# Nanobody design against a bacterial winged helix-turn-helix domain

The target was a bacterial protein containing a winged helix-turn-helix domain.

Target sequence: MYLDYNNRIAFHKNRKINLTVKEFDILFFLASYPGQVFTHRQIYETVWGKEYFCDEGNVTAHIGHIRKKIELDPRNPVFIQTVRGIGYKFAKK

Starting nanobody: QVQLVESGGGLVQAGGSLRLSCAASGRTSSIVFVGWFRQAQGKEREFVATIYFSDGRTYYTNSVKGRFTISRDDATNTVYLQMNSLKPEDTAIYYCAAVGQPDNPDDEDDYVNNYWGQGTQVTVSS

Backbone model:
Amino acid sequence: MYLDYNNRIAFHKNRKINLTVKEFDILFFLASYPGQVFTHRQIYETVWGKEYFCDEGNVTAHIGHIRKKIELDPRNPVFIQTVRGIGYKFAKK
Amino acid sequence: QVQLVESGGGLVQAGGSLRLSCAASGRTSSIVFVGWFRQAQGKEREFVATIYFSDGRTYYTNSVKGRFTISRDDATNTVYLQMNSLKPEDTAIYYCAAVGQPDNPDDEDDYVNNYWGQGTQVTVSS
């Protein structure tokens, strides 16, 4: 998977993946630190640049949309992994 | 391609201050953001702070918010972490990490380029 931050374009197996700006920015941030667990608050405040309130569903919804676009089976993700009770991580290579 | 050198760690009493530096060299124009992480003995590495190079937006983990300030000096390609009101719980090895635009679009294994410093020890005594 190739991530072009300047153009907000993702490619997988030579196909463009159509992500929104926020979907791309979440994916890029998680992929920047493979194996590092990030909480919903860490993802939200880093990507939105705003103080986190009651927006946990916002991050979860974006992760779900990203998974539908990048995972072979979104129900069994291999790129973006859930760490139950904590948050999300990007898989190590 | 990018080299990072951390400095400014040391021993300080609780309530004291330290300023960490992360000097970047090499192909620094590709850097998207720089983050600080820390790892205490026997614990997982944790995310501390980040600064985006495009717009200067910042993030801080809750335990350091209001005490730590991340900043950037564009002229010297150096990112700083000003650490005030230090607590014994802040004792850790501190690492800076630069994240850059991938070099080769044809490399399916090159998701994002990240570069890590060697780490600098911060010890806060009670």
């Amino acid at each position: 998977m190739y991530l072009d931050y300047n153009n907000r374009i993702a490619f997988h197996k030579n196909r463009k993946i159509n992500l929104t700006v926020k979907e791309f920015d979440i994916l890029f941030f998680l992929a920047s630190y493979p194996g590092q667990v990030f909480t919903h608050r860490q993802i939200y405040e880093t990507v939105w640049g705003k103080e986190y309130f009651c927006d946990e569903g916002n991050v979860t919804a974006h992760i779900g949309h990203i998974r539908k676009k990048i995972e072979l089976d979104p129900r069994n993700p291999v790129f973006i992994q859930t760490v139950r009770g904590i948050g999300y991580k990007f898989a190590k290579k | 391609q990018v080299q990072l050198v951390e400095s400014g760690g040391g021993l300080v009493q609780a309530g004291g201050s330290l300023r960490l530096s992360c000097a970047a060299s090499g192909r620094t124009s590709s850097i998207v953001f720089v983050g600080w992480f820390r790892q205490a003995q026997g614990k997982e590495r944790e995310f501390v702070a980040t600064i985006y190079f495009s717009d200067g937006r910042t993030y801080y983990t809750n335990s350091v918010k209001g005490r730590f300030t991340i900043s950037r000096d564009d002229a010297t390609n150096t990112v700083y972490l000003q650490m005030n009101s230090l607590k014994p719980e802040d004792t850790a090895i501190y690492y800076c990490a630069a994240v850059g635009q991938p070099d080769n679009p044809d490399d399916e294994d090159d998701y994002v380029n990240n570069y890590w410093g060697q780490g600098t020890q911060v010890t806060v005594s009670s």

The site ran from the target's N-terminal residues, M1 to Y5, across a helical face bearing F28, F29 and S32, to Y33, F38 and the R41–T46 stretch. Numbering is sequential along each chain, not by an antibody scheme. All structures and outcomes here came from computation, and none was measured.

Each mutant carried replacements in the nanobody and was compared with the parent sequence, meaning the best design up to that point.

## 1. P105R/N114A

In CDR3, P105 lay against target Y2, and N114 hydrogen-bonded to the backbone of target S32. The mutant came out ahead in the prediction and became the parent sequence. R105 still touched Y2, A114 packed on target Y33, and framework F37 gained target F38. A small nonpolar group may suit the Y33 ring, though either replacement could have been responsible.

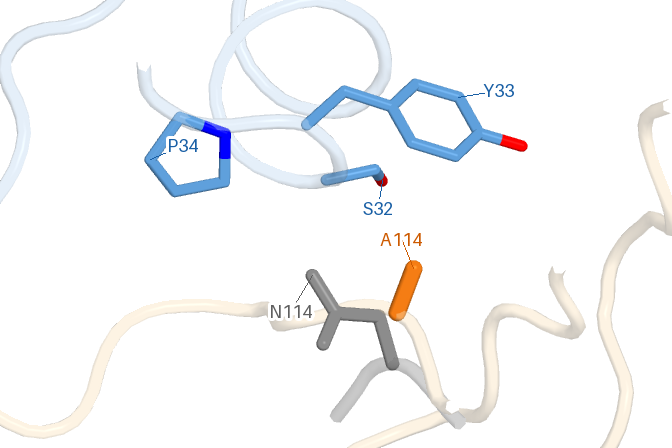
N114A beside target S32, Y33 and P34, with the old side chain gray, the new one orange and the target's residues blue. Only one of the repeated predictions is pictured each time, with dashes for its possible hydrogen bonds; the text follows the consensus of the predictions, so the two can differ.

## 2. V32L/V112Y

V32 in CDR1 contacted target Y5 and F28, while V112 in CDR3 contacted target L3, F28 and S32. The pair was predicted to weaken binding greatly. No reliable binding arrangement emerged, perhaps because larger side chains crowded F28.

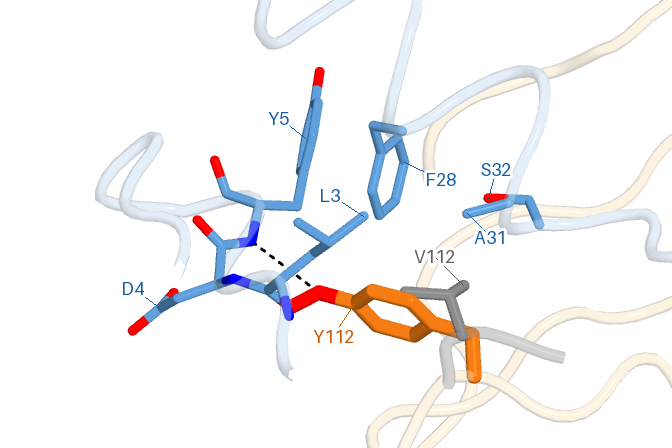
V112Y among target L3, Y5, F28, A31 and S32.

## 3. Y59N/R105Q

Y59 in CDR2 rested on target Q42 and E45, and R105 on target Y2. This mutant fell far behind in the prediction. Q105 kept Y2, and N59 touched E45 and hydrogen-bonded to target T46, but the nanobody lost contacts with target F28 and F29. The small amide may have been a poor substitute for a broad ring.

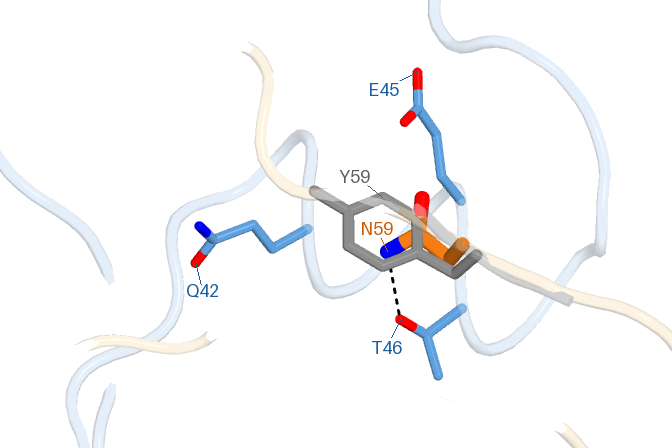
Y59N near target Q42, E45 and T46.

## 4. Q101N/E108P

In CDR3, Q101 hydrogen-bonded to target Y2 and the backbone of L3 and Y5, while E108 bonded to the backbone of target M1 and K13. Predicted binding was essentially unchanged, and the parent sequence stayed. N101 kept the Y5 bond and P108 a backbone bond to M1, so the other bonds seemed dispensable.

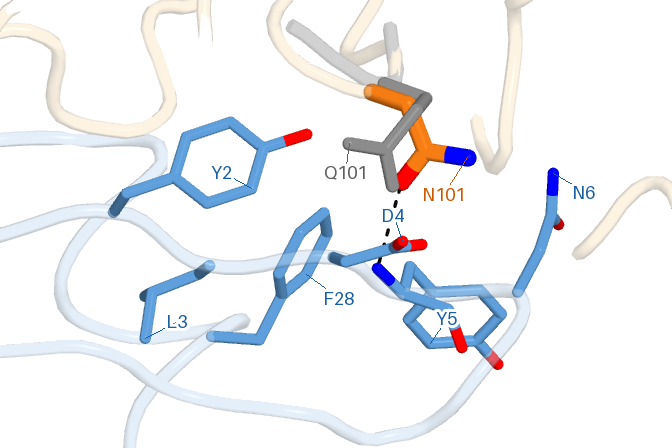
Q101N along target Y2 to N6.

## 5. R105E/N113D

R105 touched target Y2, and N113 in CDR3 only grazed target S32. Together the replacements were predicted to weaken binding severely. The complex could not be modelled with confidence. Extra negative charge in an already acidic loop was one possible cause.

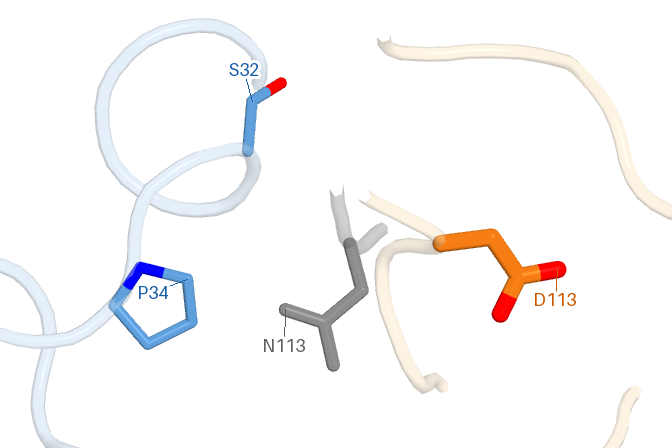
Overlay of N113D near target S32 and P34.

## 6. G100L/D110N

In CDR3, G100 brushed target F28, and D110 brushed target M1, Y2 and K93. The prediction put this mutant ahead, making it the parent sequence. Both new residues remained marginal, although nanobody V112 gained target A31. The contacts explained little; removing a charge or restricting the loop's flexibility may have helped.

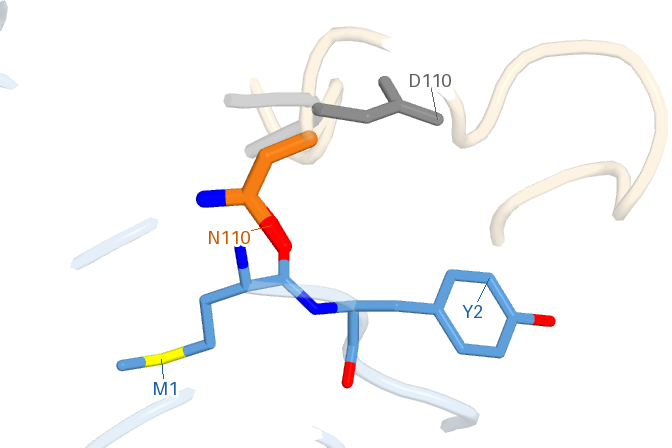
D110N beside target M1 and Y2.

## 7. N110D/A114N

N110 skimmed target M1 and Y2, while A114 packed on target Y33 and shared a backbone hydrogen bond with S32. Restoring both starting residues was predicted to weaken binding. N114 bonded to the S32 backbone but gave up Y33, and nanobody F37 lost target F38. This mirrored the first mutant and supported alanine at 114, without separating its effect from that of D110.

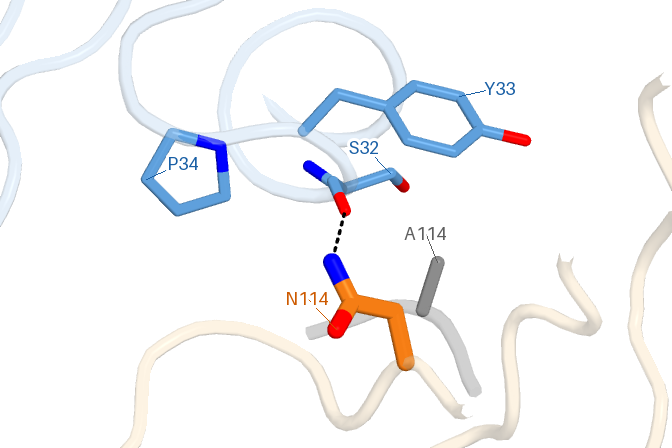
A114N beside target S32, Y33 and P34.

## 8. R57K/D107N

R57 in CDR2 hydrogen-bonded to the backbone of target T46, whereas D107 in CDR3 had no lasting contact. The mutant came out level in the prediction and was not kept. Neither new residue engaged the target, but nanobody F47 and Y59 now reached T46, possibly offsetting the lost bond.

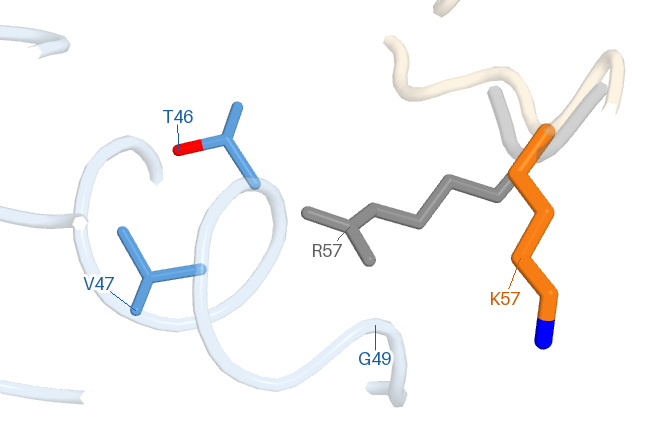
R57K near target T46, V47 and G49.

## 9. R57L/N110W

R57 still bonded to the backbone of target T46, and N110 lightly touched target M1 and Y2. These replacements were predicted to strengthen binding and entered the parent sequence. L57 made no persistent contact, but W110 nestled among target M1, L3, H12, I17, L27, I70, F79 and F90. Filling this largely hydrophobic pocket with an indole ring was the likeliest source of the gain, although it was not tested alone.

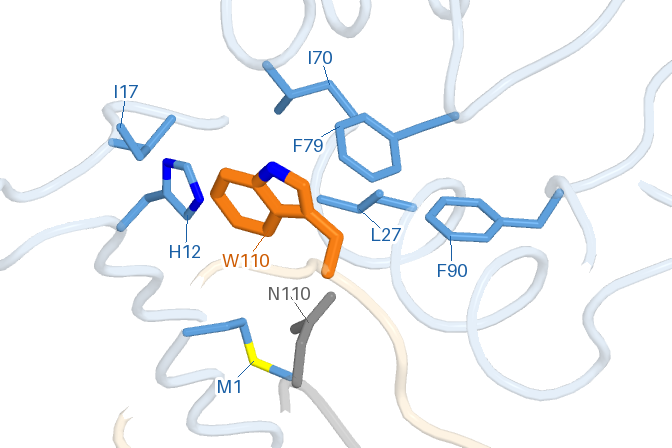
Overlay of N110W among target M1, H12, I17, L27, I70, F79 and F90.

## 10. N104D/W110D

N104 in CDR3 lay on target Y2, and W110 occupied the pocket. The mutant came out behind in the prediction. D104 scarcely reached Y2, and D110 only brushed target M1. A short, charged side chain presumably could not replace tryptophan in nonpolar surroundings.

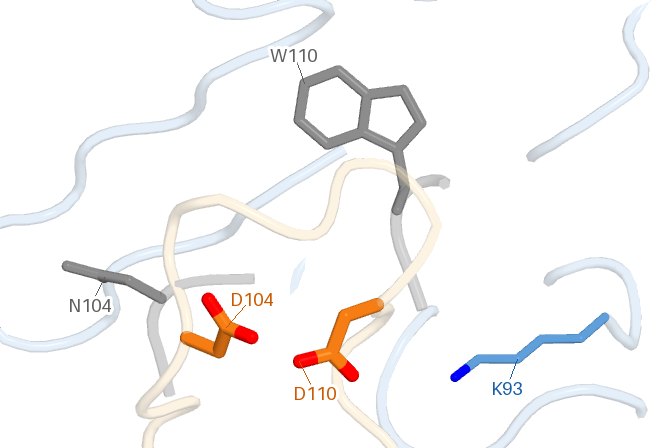
Overlay of N104D/W110D, with target K93.

## 11. Q101M/N113S

Q101 hydrogen-bonded to the backbone of target L3 and Y5, and N113 shared a backbone bond with target A31. Predicted binding weakened sharply. M101 merely packed on target N6, and S113 lost the A31 bond. Unlike the asparagine tolerated earlier at 101, methionine had no amide to pair with the target backbone, which may account for part of the loss.

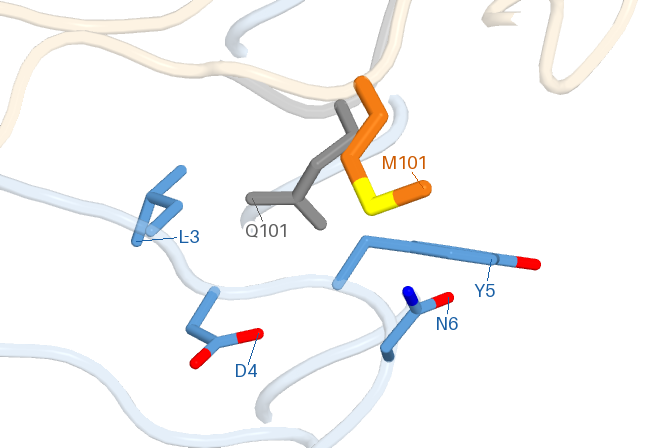
Q101M along target L3, D4, Y5 and N6.

## 12. D109F/A114P

D109 in CDR3 made glancing contact with target M1, H12 and F79, while A114 met target Y33 and the S32 backbone. In the prediction this mutant trailed by a wide margin. It yielded no dependable complex. Proline lacks a backbone NH and may have disrupted the pairing with S32, though phenylalanine's bulk could also have interfered.

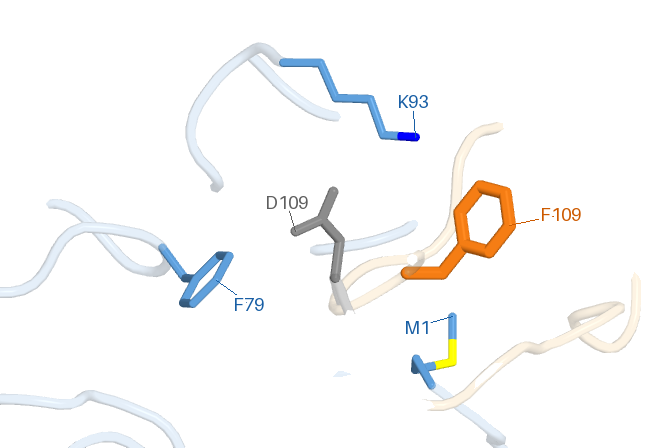
Overlay of D109F near target M1, F79 and K93.

## 13. Y59T/Y111F

Y59 covered target Q42, E45 and T46. Y111 in CDR3 packed on target P34, F79, F90 and K93 and hydrogen-bonded to the A91 backbone. The replacements were predicted to weaken binding. T59 bonded to T46 but lost Q42, and F111 left its site, only grazing target M1. The tyrosine hydroxyl may have held the ring at 111 in place.

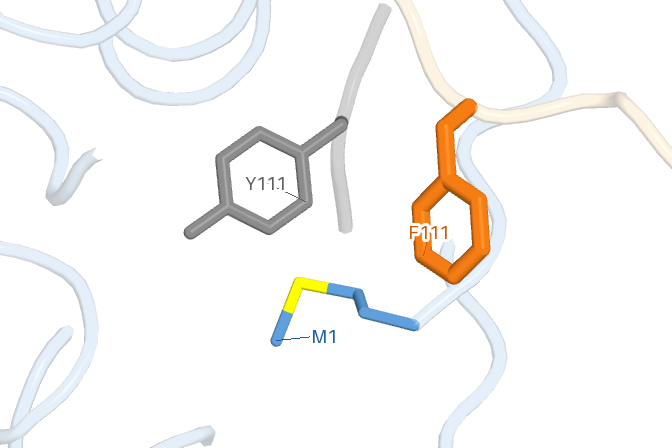
Overlay of Y111F, with target M1.

## 14. Y59R/N113I

Y59 lay across target Q42, E45 and T46, and N113 paired with the backbone of target A31. This combination came out far behind in the prediction. With no trustworthy arrangement to inspect, the cause was unclear. Every mutant altering either position fared poorly, but each carried a second replacement.

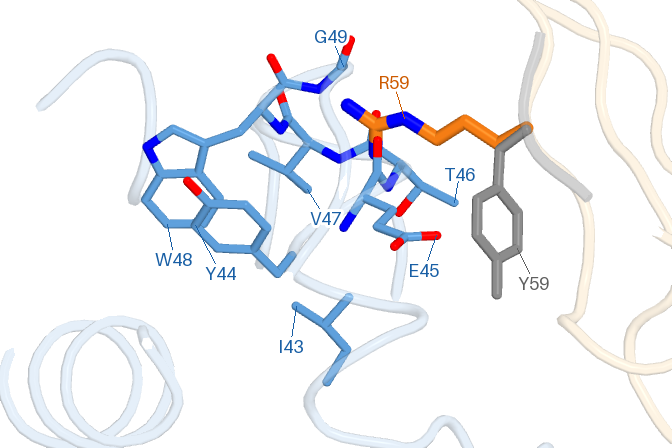
Overlay of Y59R along target I43 to G49.

## 15. E108Q/W110Y

E108 hardly touched target M1, while W110 filled the pocket. The prediction placed the mutant behind. Q108 had no stable contact, and Y110 made a backbone bond to M1 but packed only on target M1 and F79. Tyrosine, smaller and tipped with a hydroxyl, apparently suited the pocket less well.

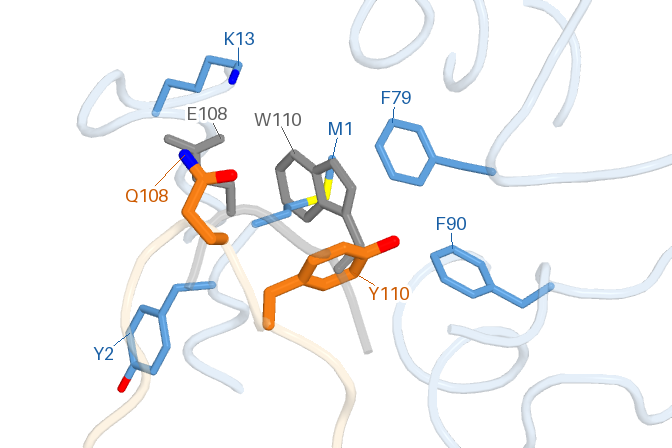
Overlay of E108Q/W110Y near target M1, Y2, K13, F79 and F90.

## 16. V99L/L100W

V99 in CDR3 sat against target F28, S32 and Y33, and L100 just reached F28. A large loss of binding was predicted. The model found no convincing fit, again suggesting limited room around F28.

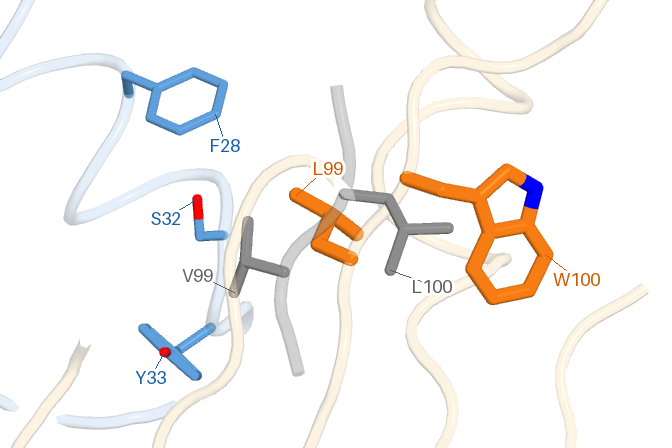
V99L/L100W beside target F28, S32 and Y33.

## 17. V32T/Y111H

V32 touched target Y5 and F28, while Y111 lay among target P34, F79, F90 and K93, bonded to the A91 backbone. The mutant finished far behind in the prediction. T32 lost F28; H111 kept the A91 bond but lost F79, and nanobody W110 lost target L27. Both new residues were more polar and may have loosened hydrophobic packing.

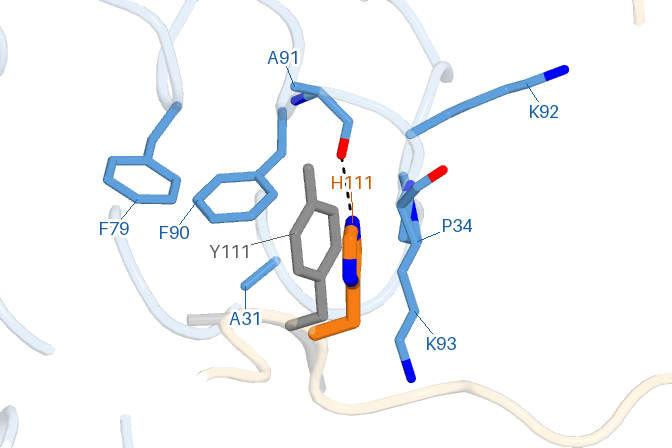
Y111H among target P34, F79, F90, A91, K92 and K93.

## The resulting design

The best design was mutant 9, which carried R57L/G100L/P105R/D110W/N114A. It came out far ahead of the start in the prediction, with a confidently modelled interface.

Final nanobody: QVQLVESGGGLVQAGGSLRLSCAASGRTSSIVFVGWFRQAQGKEREFVATIYFSDGLTYYTNSVKGRFTISRDDATNTVYLQMNSLKPEDTAIYYCAAVLQPDNRDDEDWYVNAYWGQGTQVTVSS

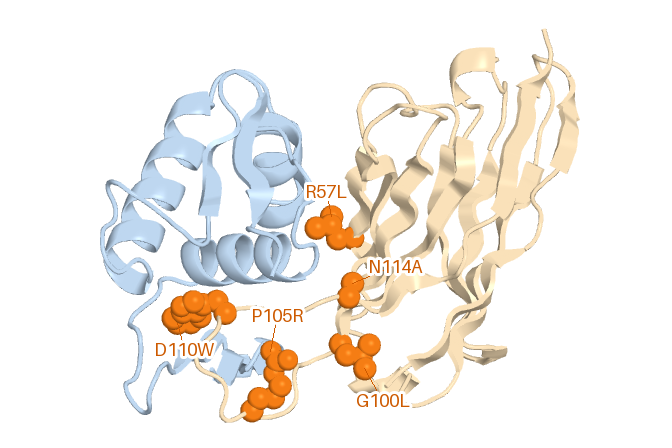
The final complex, with the target pale blue, the nanobody pale orange and side chains that differ from the start as orange spheres.

## What the predictions favored

Because replacements came in pairs, preferences at single positions remained inferences. The predictions favored tryptophan at nanobody position 110, in the pocket lined by target L3, I17, L27, I70, F79 and F90. They also favored tyrosines at 111, by the target A91 backbone, and at 59, across target Q42, E45 and T46.

Around target F28 and Y33, compact side chains did best: valines at 32, 99 and 112, and alanine at 114. An amide at 101 and asparagine at 113 preserved hydrogen bonds to the target backbone. Nanobody F33, F37, F47 and W116 supplied further aromatic packing but were never varied, while 57, 107 and 108 appeared tolerant.

The predictions argued against enlarging the valines around target F28, putting aspartate or tyrosine at 110, adding acidic residues to CDR3, and placing proline at 114.